The target was an HdeA/HdeB family protein from Betaproteobacteria, and the sequence used may represent one domain of it.

Target sequence: MKIVQTLFAVALLASGANAMAQKACSAGDEANASKAIDRIVSWAVLNATWKTYGHCDKGAVDDQFTEAVMRMMVDWKDAKQLAEAMKKDSEYSAFIFKHIKSPAAKDDLDDVHSRARTVCPKGYEDWCKTIADAAVPPREPPPAAPPAELKSLPPVTAPPEKK

The site was mostly helical and rich in charge. Its helices carried Lys35, Asp38, Arg39, Glu67, Met70, Arg71, Val74, Lys106, Asp110, Asp111 and Arg115, while Ile40, Val41, Asp107 and Asp108 lay in loops. All structures and binding outcomes described here came from computation, and none was measured.

The starting design was a helical minibinder of 85 residues: MSEEERRERDRRRLEALQAEFRAFVEVGREVRARGGVSPELSARFEREQAELEEALAAGDMPRLGPRLEFLLERLRRTLEKMRGE

Folding the sequences together gives this model.
């Protein structure tokens, strides 16, 4: 009985790591990633889900990851756990910052900024500053000559008849 | 903690989550009734409602509560923005 258990664990690790690293995110992977992301309720589960399904982090799954990251960030529960995980894994740190900076995170940035500034765990002030800096909306785009300068908008070229 | 205490706590928590889910549905109806909601936003709301409803039916309390509260608060901010112009 124990021998089968050991072989299964080894085969799972070797098989899973190689297949995921080299494969695109299949439709089955996408569906499984979506379900797993819905079950994220702790920083540990977020990290584990990223390790399993990070290769799917694009398109709709990217938006779902952003929701989960920002939900956990707005809750701010046990923020020290996130800080320690990011410190130990630079790729995970990049994943977290990618999602804070995602356009889909925009509506949550003020709350995250406030958490990092006002509820910073003692001893994590440098980390909190990096979070707060990331949770600032991007600067306005460079000034450009908008199409209005090129030509003023005629009131809709096919003018609707007013009554 | 006794088994009876655990069952009673879980029942109360379920009732609270059901009330929050009804609030999510009601606020969503209000947002859609005001118009100007993009098809993408409407589809996202419908998907979220279906996912929450499925989780509620499955009784997955630890997963459901934090997500529902977050989505409801975000939806209320959307409605406030639409009203407070």
């Amino acid at each position: 009985m124990k021998i089968v258990q050991t072989l299964f664990a080894v085969a799972l690790l070797a098989s899973g790591a190689n297949a995921m690293a080299q494969k695109a995110c299949s439709a089955g992977d996408e569906a499984n990633a979506s379900k797993a992301i819905d079950r994220i309720v702790s920083w540990a589960v977020l990290n584990a889900t990223w390790k399993t399904y990070g290769h799917c982090d694009k398109g709709a799954v990217d938006d779902q990851f952003t929701e989960a990251v920002m939900r956990m960030m707005v809750d701010w529960k046990d923020a020290k756990q996130l800080a320690e995980a990011m410190k130990k894994d630079s790729e995970y740190s990049a994943f977290i910052f990618k999602h804070i900076k995602s356009p889909a995170a925009k509506d949550d940035l003020d709350d995250v900024h406030s958490r990092a500034r006002t509820v910073c765990p003692k001893g994590y002030e440098d980390w909190c500053k990096t979070i707060a800096d990331a949770a600032v909306p991007p600067r306005e785009p460079p000034p450009a000559a908008p199409p209005a300068e090129l030509k003023s908008l005629p009131p809709v070229t096919a003018p609707p008849e007013k009554k | 903690m006794s088994e009876e205490e655990r069952r009673e706590r879980d029942r109360r928590r379920l009732e609270a989550l059901q009330a929050e889910f009804r609030a999510f549905v009601e606020v969503g109806r209000e947002v859609r009734a005001r118009g100007g909601v993009s098809p993408e936003l409407s589809a996202r709301f419908e998907r979220e409602q279906a996912e929450l409803e499925e989780a509620l039916a499955a009784g997955d309390m630890p997963r459901l509560g934090p997500r529902l509260e977050f989505l409801l608060e975000r939806l209320r901010r959307t409605l406030e923005k639409m009203r407070g112009e």

It met the target mainly through helix 3. Binder Phe70 rested against target Glu67, Met70, Arg71, Val74 and Asp108, and binder Arg63 lay against target Asp38. Binder Arg67 formed a salt bridge with target Glu67, and binder Arg74 with target Asp108. Binder Arg77 paired with target Asp108 and Asp111 and hydrogen-bonded to the backbone of Asp107. From a loop, binder Asp60 paired with target Arg39. This design was the first lead, and each variant was built on the current lead and compared with it.

Phe70→Ile, in helix 3 of the binder, ranked lower. The phenyl ring had spanned a patch that included target Met70 and Val74, and with isoleucine the complex could not be modelled with confidence. A shorter, branched side chain probably could not cover the same surface, despite being hydrophobic. Phe70 stayed.

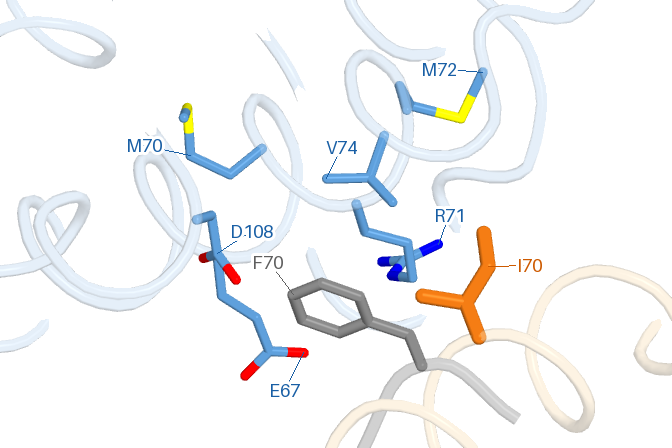
Phe70→Ile overlaid on the earlier pose near target Met70, Arg71 and Val74, with the old side chain gray, the new one orange and target residues blue. Throughout, dashed lines are the polar contacts of just the one model drawn; a bond that most other predictions lack is treated as absent in the text.

Predicted binding was stronger with Glu73→Ser, also in helix 3. Neither side chain made a lasting contact with the target, although binder Leu71 now settled against target Glu67. Removing a negative charge may have helped near an acidic surface, but the contacts gave no direct explanation. This variant became the current lead.

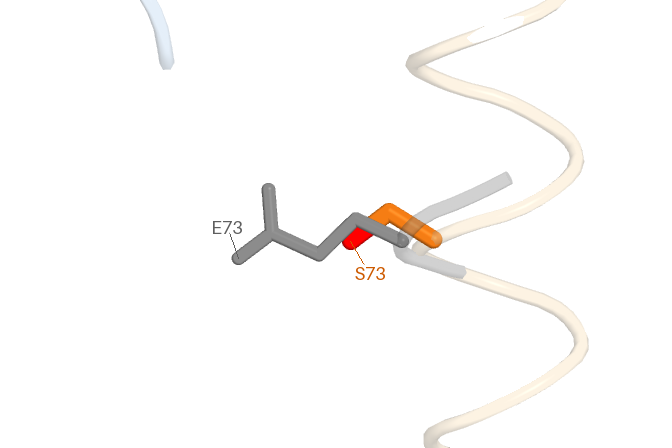
Glu73→Ser, with no target residue near enough to be drawn.

The helix 2 replacement Glu51→Thr ranked much higher. Glutamate had only grazed target Ser34 and Gln64, and threonine only grazed target Glu67, but the binder as a whole moved. Binder Arg44 came to lie against target Asp107 and hydrogen-bond to its backbone, while binder Arg47 formed a salt bridge with the same aspartate. An unfavorable approach of binder Glu48 to target Glu67 disappeared.

The move cost the salt bridge from binder Asp60 to target Arg39 and the contact of binder Phe70 with target Asp108. The gain therefore seemed to come from the new pose, which brought the arginines of helix 2 to the acidic loop, more than from any contact of the threonine. Thr51 was carried forward.

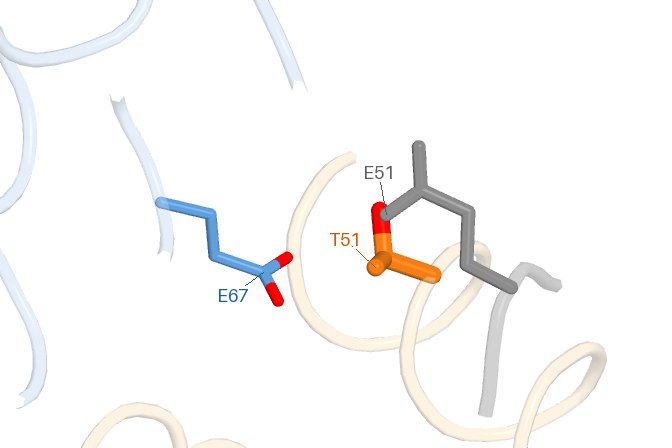
Glu51→Thr near target Glu67, with the old binder overlaid on the new pose.

Leu71→Phe, in helix 3, made predicted binding much weaker. In the current lead this leucine only brushed target Glu67, yet the variant gave no reliable model of the complex. So small a contact did not explain the loss, though the larger ring may have crowded the interface or disturbed the binder's own helix packing. Leucine was kept.

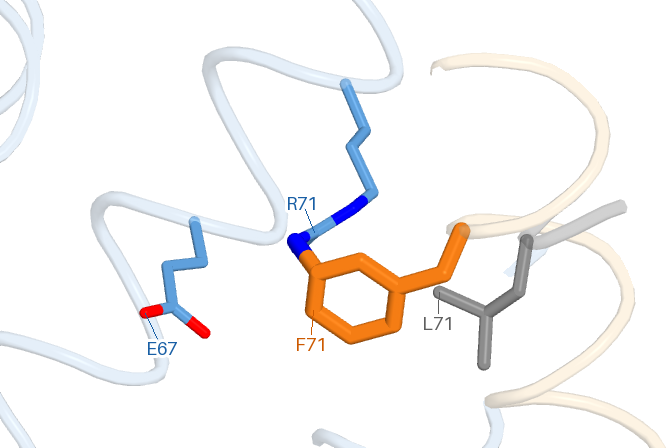
Leu71→Phe beside target Glu67 and Arg71.

With Arg74→Lys the ranking was essentially unchanged. Lysine preserved the salt bridge from helix 3 to target Asp108, although binder Phe70 lost its contact with target Met70. Either long, positive side chain appeared able to serve this aspartate. The current lead retained Arg74.

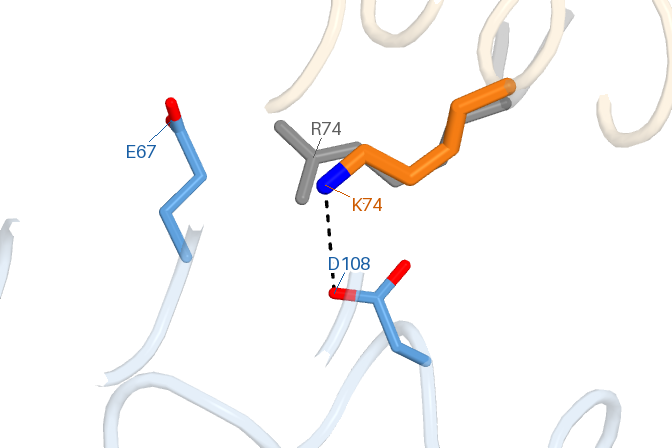
Arg74→Lys with target Asp108 and Glu67.

The combination Val27→Ala/Glu48→Asn/Glu54→Ala ranked higher. Position 27 in helix 1 and position 54 in helix 2 had no persistent target contact before or after. Binder Glu48, in helix 2, had been sitting close to the like charge of target Asp107, whereas the neutral asparagine touched that residue only lightly. Relief of repulsion was a plausible reason for the gain, but no replacement was tested alone, so none could be credited. All three entered the current lead.

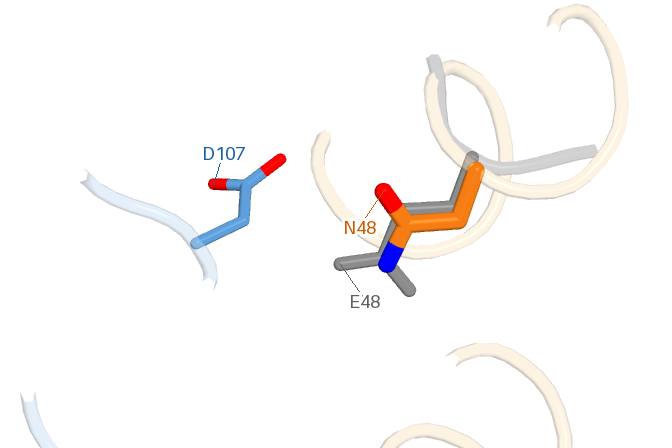
Glu48→Asn next to target Asp107.

Lys81→Pro, near the end of helix 3, gave weaker predicted binding. The lysine had formed salt bridges with target Asp110 and Asp111, and proline made no stable contact. Proline also lacks the backbone amide hydrogen that a helix uses, so it may have loosened the final turn. A new salt bridge from binder Arg44 to target Asp107 did not make up the difference, and Lys81 remained.

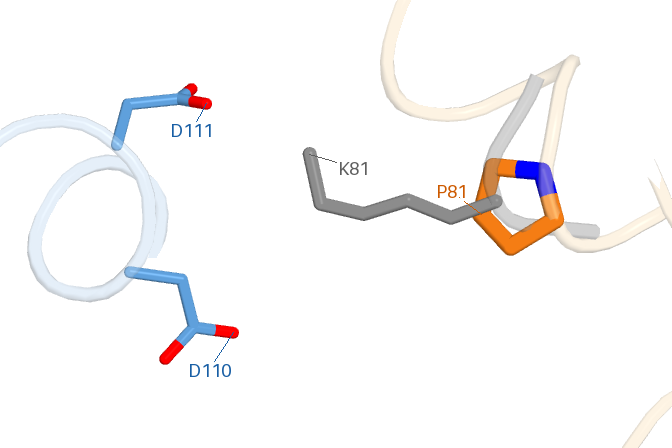
Lys81→Pro facing target Asp110 and Asp111.

Thr51→Tyr ranked about level with the current lead. The tyrosine gave up threonine's faint contact with target Glu67 and found no regular partner. Elsewhere, binder Asn48 hydrogen-bonded to target Asp107, binder Arg63 hydrogen-bonded to target Ser34, and binder Pro66 met target Arg71, with no net benefit. That two such different neutral residues fared alike suggested that losing the glutamate had been what mattered at this position. Thr51 was retained.

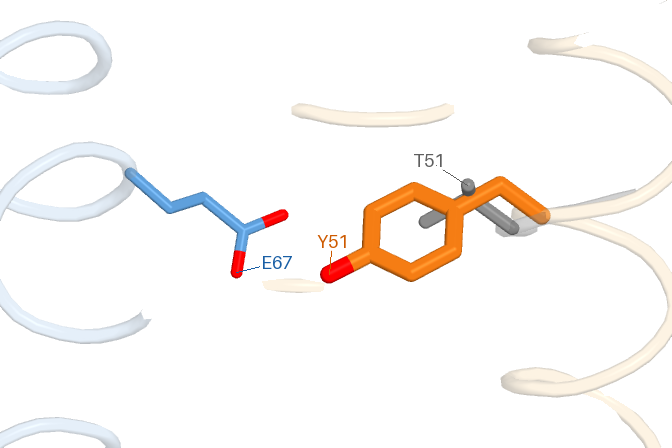
Thr51→Tyr in the vicinity of target Glu67.

Predicted binding became much weaker with Arg77→Phe. This helix 3 arginine had lain against target Asp111 and formed a salt bridge with it, although it was also near the like charge of target Arg115. Phenylalanine hardly reached Asp111, the pose changed, and binder Lys81 lost its own salt bridge to that residue. Pairing with the aspartate was apparently worth more than escaping the repulsion, and the replacement was dropped.

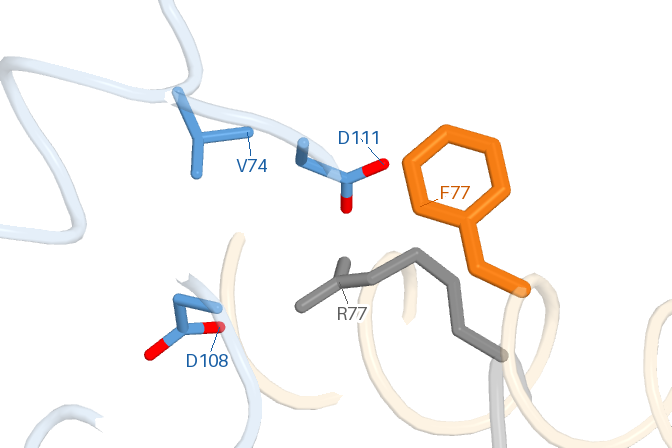
Arg77→Phe with target Val74, Asp108 and Asp111.

Phe70→Gln ranked far lower. Glutamine hydrogen-bonded to target Arg71 and Asp75 and still lay against Arg71, but the ring's contacts with target Met70 and Val74 were gone. The binder shifted, bringing its Arg67 against the like charge of target Arg71. New hydrogen bonds seemed a poor exchange for covering the nonpolar patch. Together with the isoleucine result, this pointed to a need for both breadth and hydrophobicity, and Phe70 stayed.

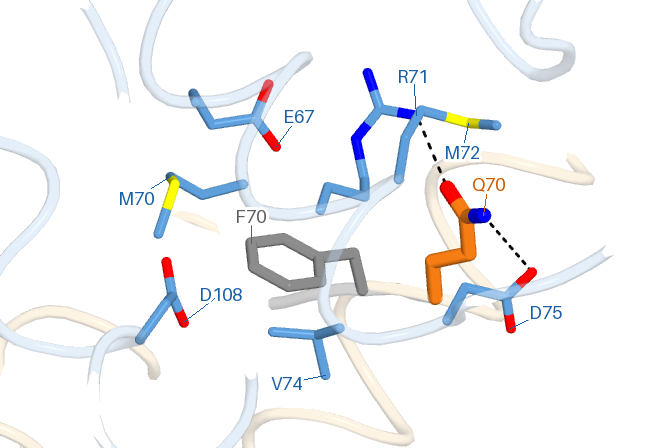
Phe70→Gln among target Met70, Arg71, Val74 and Asp75.

For Arg44→Glu/Thr78→Leu/Gly84→Arg, predicted binding was much weaker. Binder Arg44 had rested on target Asp107 and paired with target Asp110, and glutamate instead put a negative charge beside Asp107. Positions 78 and 84 in helix 3 had no sustained target contact in either form, but the salt bridge from binder Lys81 to target Asp111 was lost. The charge reversal was the likeliest cause, though it was not isolated. None of these replacements was kept.

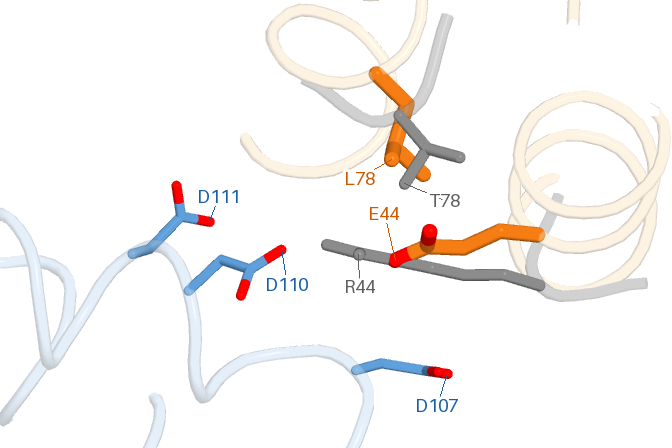
Arg44→Glu and Thr78→Leu, shown with target Asp107, Asp110 and Asp111.

Arg44→Lys/Arg63→Leu/Phe70→Leu fell far lower in the ranking. No dependable pose emerged, so the new side chains had no contacts to interpret. Lysine kept the charge at position 44, but leucine at 63 replaced an arginine that had lain along target Lys35, Asp38 and Arg39 and paired with Asp38. Leucine at 70 removed the aromatic ring. Any of the three could have contributed, and the current lead stood.

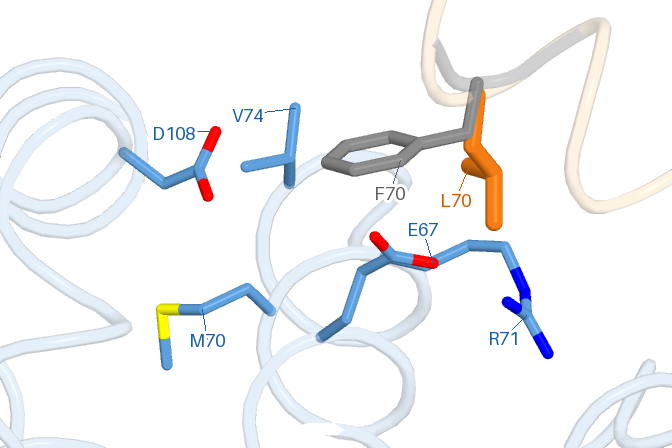
Phe70→Leu overlaid on the earlier pose, near target Met70, Arg71 and Val74.

The variant Arg74→Tyr ranked much lower. Tyrosine still touched target Asp108 and hydrogen-bonded to it, but could not form a salt bridge. The pose moved, and binder Phe70 slid from target Met70 and Val74 toward Asp75, while binder Arg67 stopped resting against target Glu67. Since lysine had been tolerated here, the position probably needed a positive charge on a flexible side chain. Arg74 was kept.

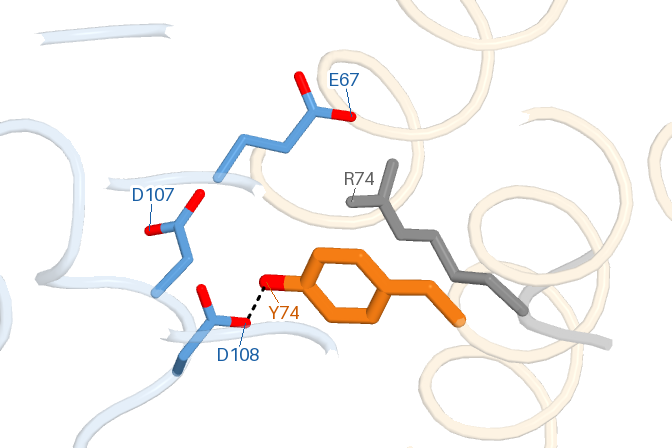
Arg74→Tyr with target Glu67, Asp107 and Asp108.

Much weaker binding was predicted for Arg44→Tyr/Phe70→Ala/Lys81→Asn. The binder could not be placed on the target with any certainty. The variant had removed the ring over target Met70 and Val74 along with the charges that paired with target Asp110 and Asp111. The result agreed with the earlier losses at these positions, but their shares could not be separated, and the variant was set aside.

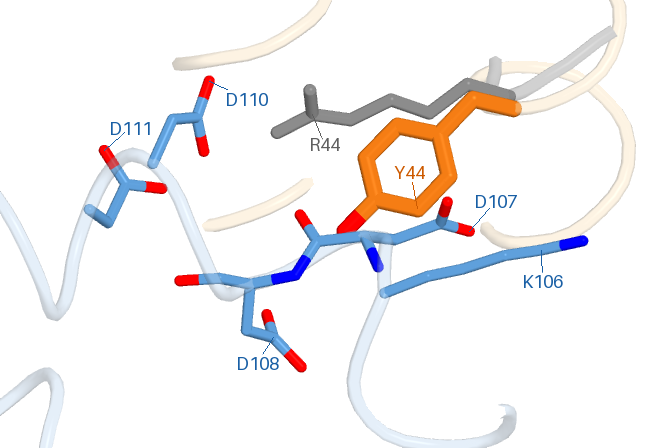
Arg44→Tyr overlaid on the earlier pose, near target Lys106, Asp107, Asp110 and Asp111.

Arg67→Val, in helix 3, left predicted binding about the same. The arginine had lain against target Glu67 and formed a salt bridge with it. Valine lost the charge pairing but touched both Glu67 and target Asp38, and binder Arg63 gained a hydrogen bond to target Ser34. This salt bridge thus appeared dispensable, perhaps because the new contacts compensated. The current lead kept Arg67.

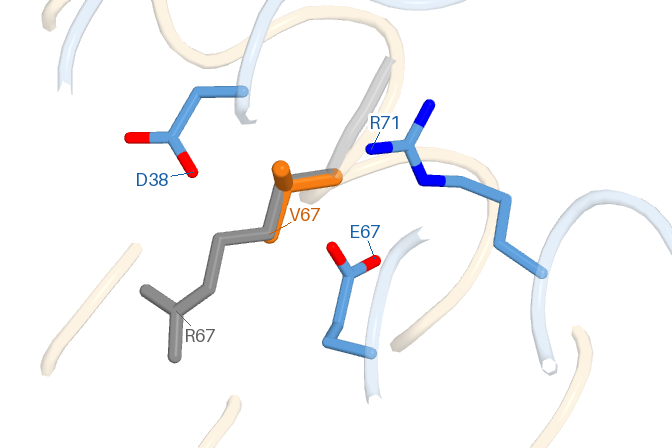
Arg67→Val near target Asp38, Glu67 and Arg71, with the old binder overlaid on the new pose.

Arg63→Asn/Phe70→Ile/Lys81→Tyr ranked far below the current lead. Asparagine touched only target Arg39, giving up the salt bridge to Asp38. Isoleucine held on to target Arg71 but not Met70 or Val74, and tyrosine offered a hydrogen bond to target Asp111 in place of lysine's salt bridges. Binder Arg44 switched from target Asp110 to Asp111, binder Arg67 shifted its packing from target Glu67 to Asp38, and binder Asp60 again paired with target Arg39. These rearrangements did not offset the losses, which probably had more than one source, and the variant was not adopted.

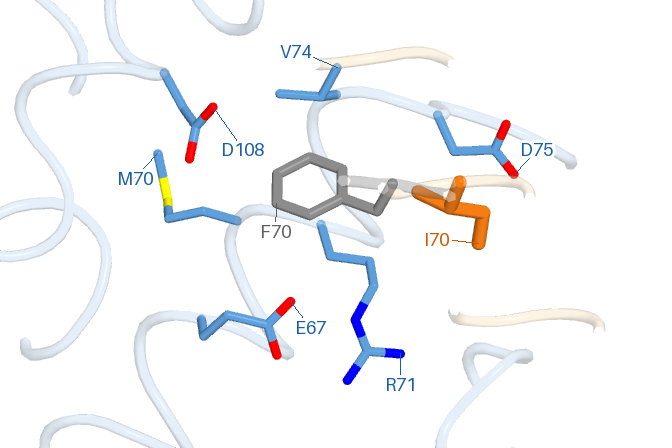
Phe70→Ile with target Met70, Arg71, Val74 and Asp75.

The best design overall was the lead carrying Val27→Ala/Glu48→Asn/Glu51→Thr/Glu54→Ala/Glu73→Ser. It ranked far higher than the starting design, and its interface was predicted with confidence.

Final sequence: MSEEERRERDRRRLEALQAEFRAFVEAGREVRARGGVSPELSARFERNQATLEAALAAGDMPRLGPRLEFLLSRLRRTLEKMRGE

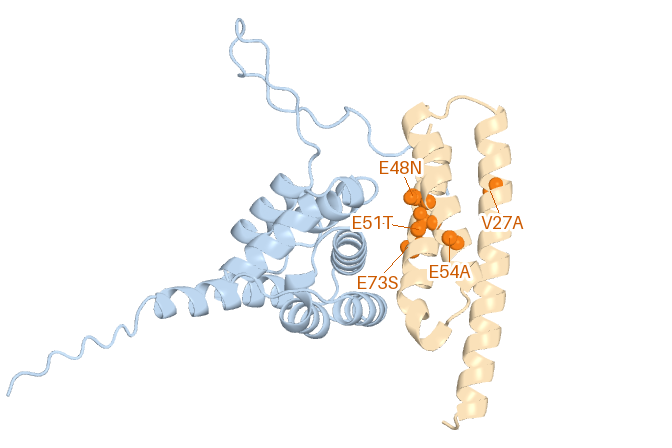
The final complex, with the target pale blue, the binder pale orange and the side chains that differ from the start shown as orange spheres.

For this target, the predictions favored a broad aromatic side chain at binder position 70, covering target Met70, Arg71 and Val74, together with positive charges facing the acidic stretch from target Asp107 to Asp111. Position 74 accepted arginine or lysine against target Asp108, while binder Arg77 paired with target Asp111 and binder Lys81 with target Asp110 and Asp111. From helix 2, binder Arg44 and Arg47 reached target Asp110 and Asp107, respectively. At the other end, binder Arg63 and Leu64 met target Asp38, and binder Pro66 met target Val41. Of these supporting positions, 44 and 63 were changed only in combinations, and 47, 64 and 66 were not tested. Position 67 tolerated valine as well as arginine.

The predictions also favored fewer acidic residues on the binder: four of the five retained replacements removed a glutamate, and none of the new side chains made a substantial target contact. Neutral residues were preferred at positions 51 and 73 and, less certainly, at 48 and 54. The choices to avoid were a smaller or polar residue at 70, phenylalanine at 71, an aromatic ring in place of the charge at 74 or 77, proline at 81 and, probably, a negative charge near target Asp107.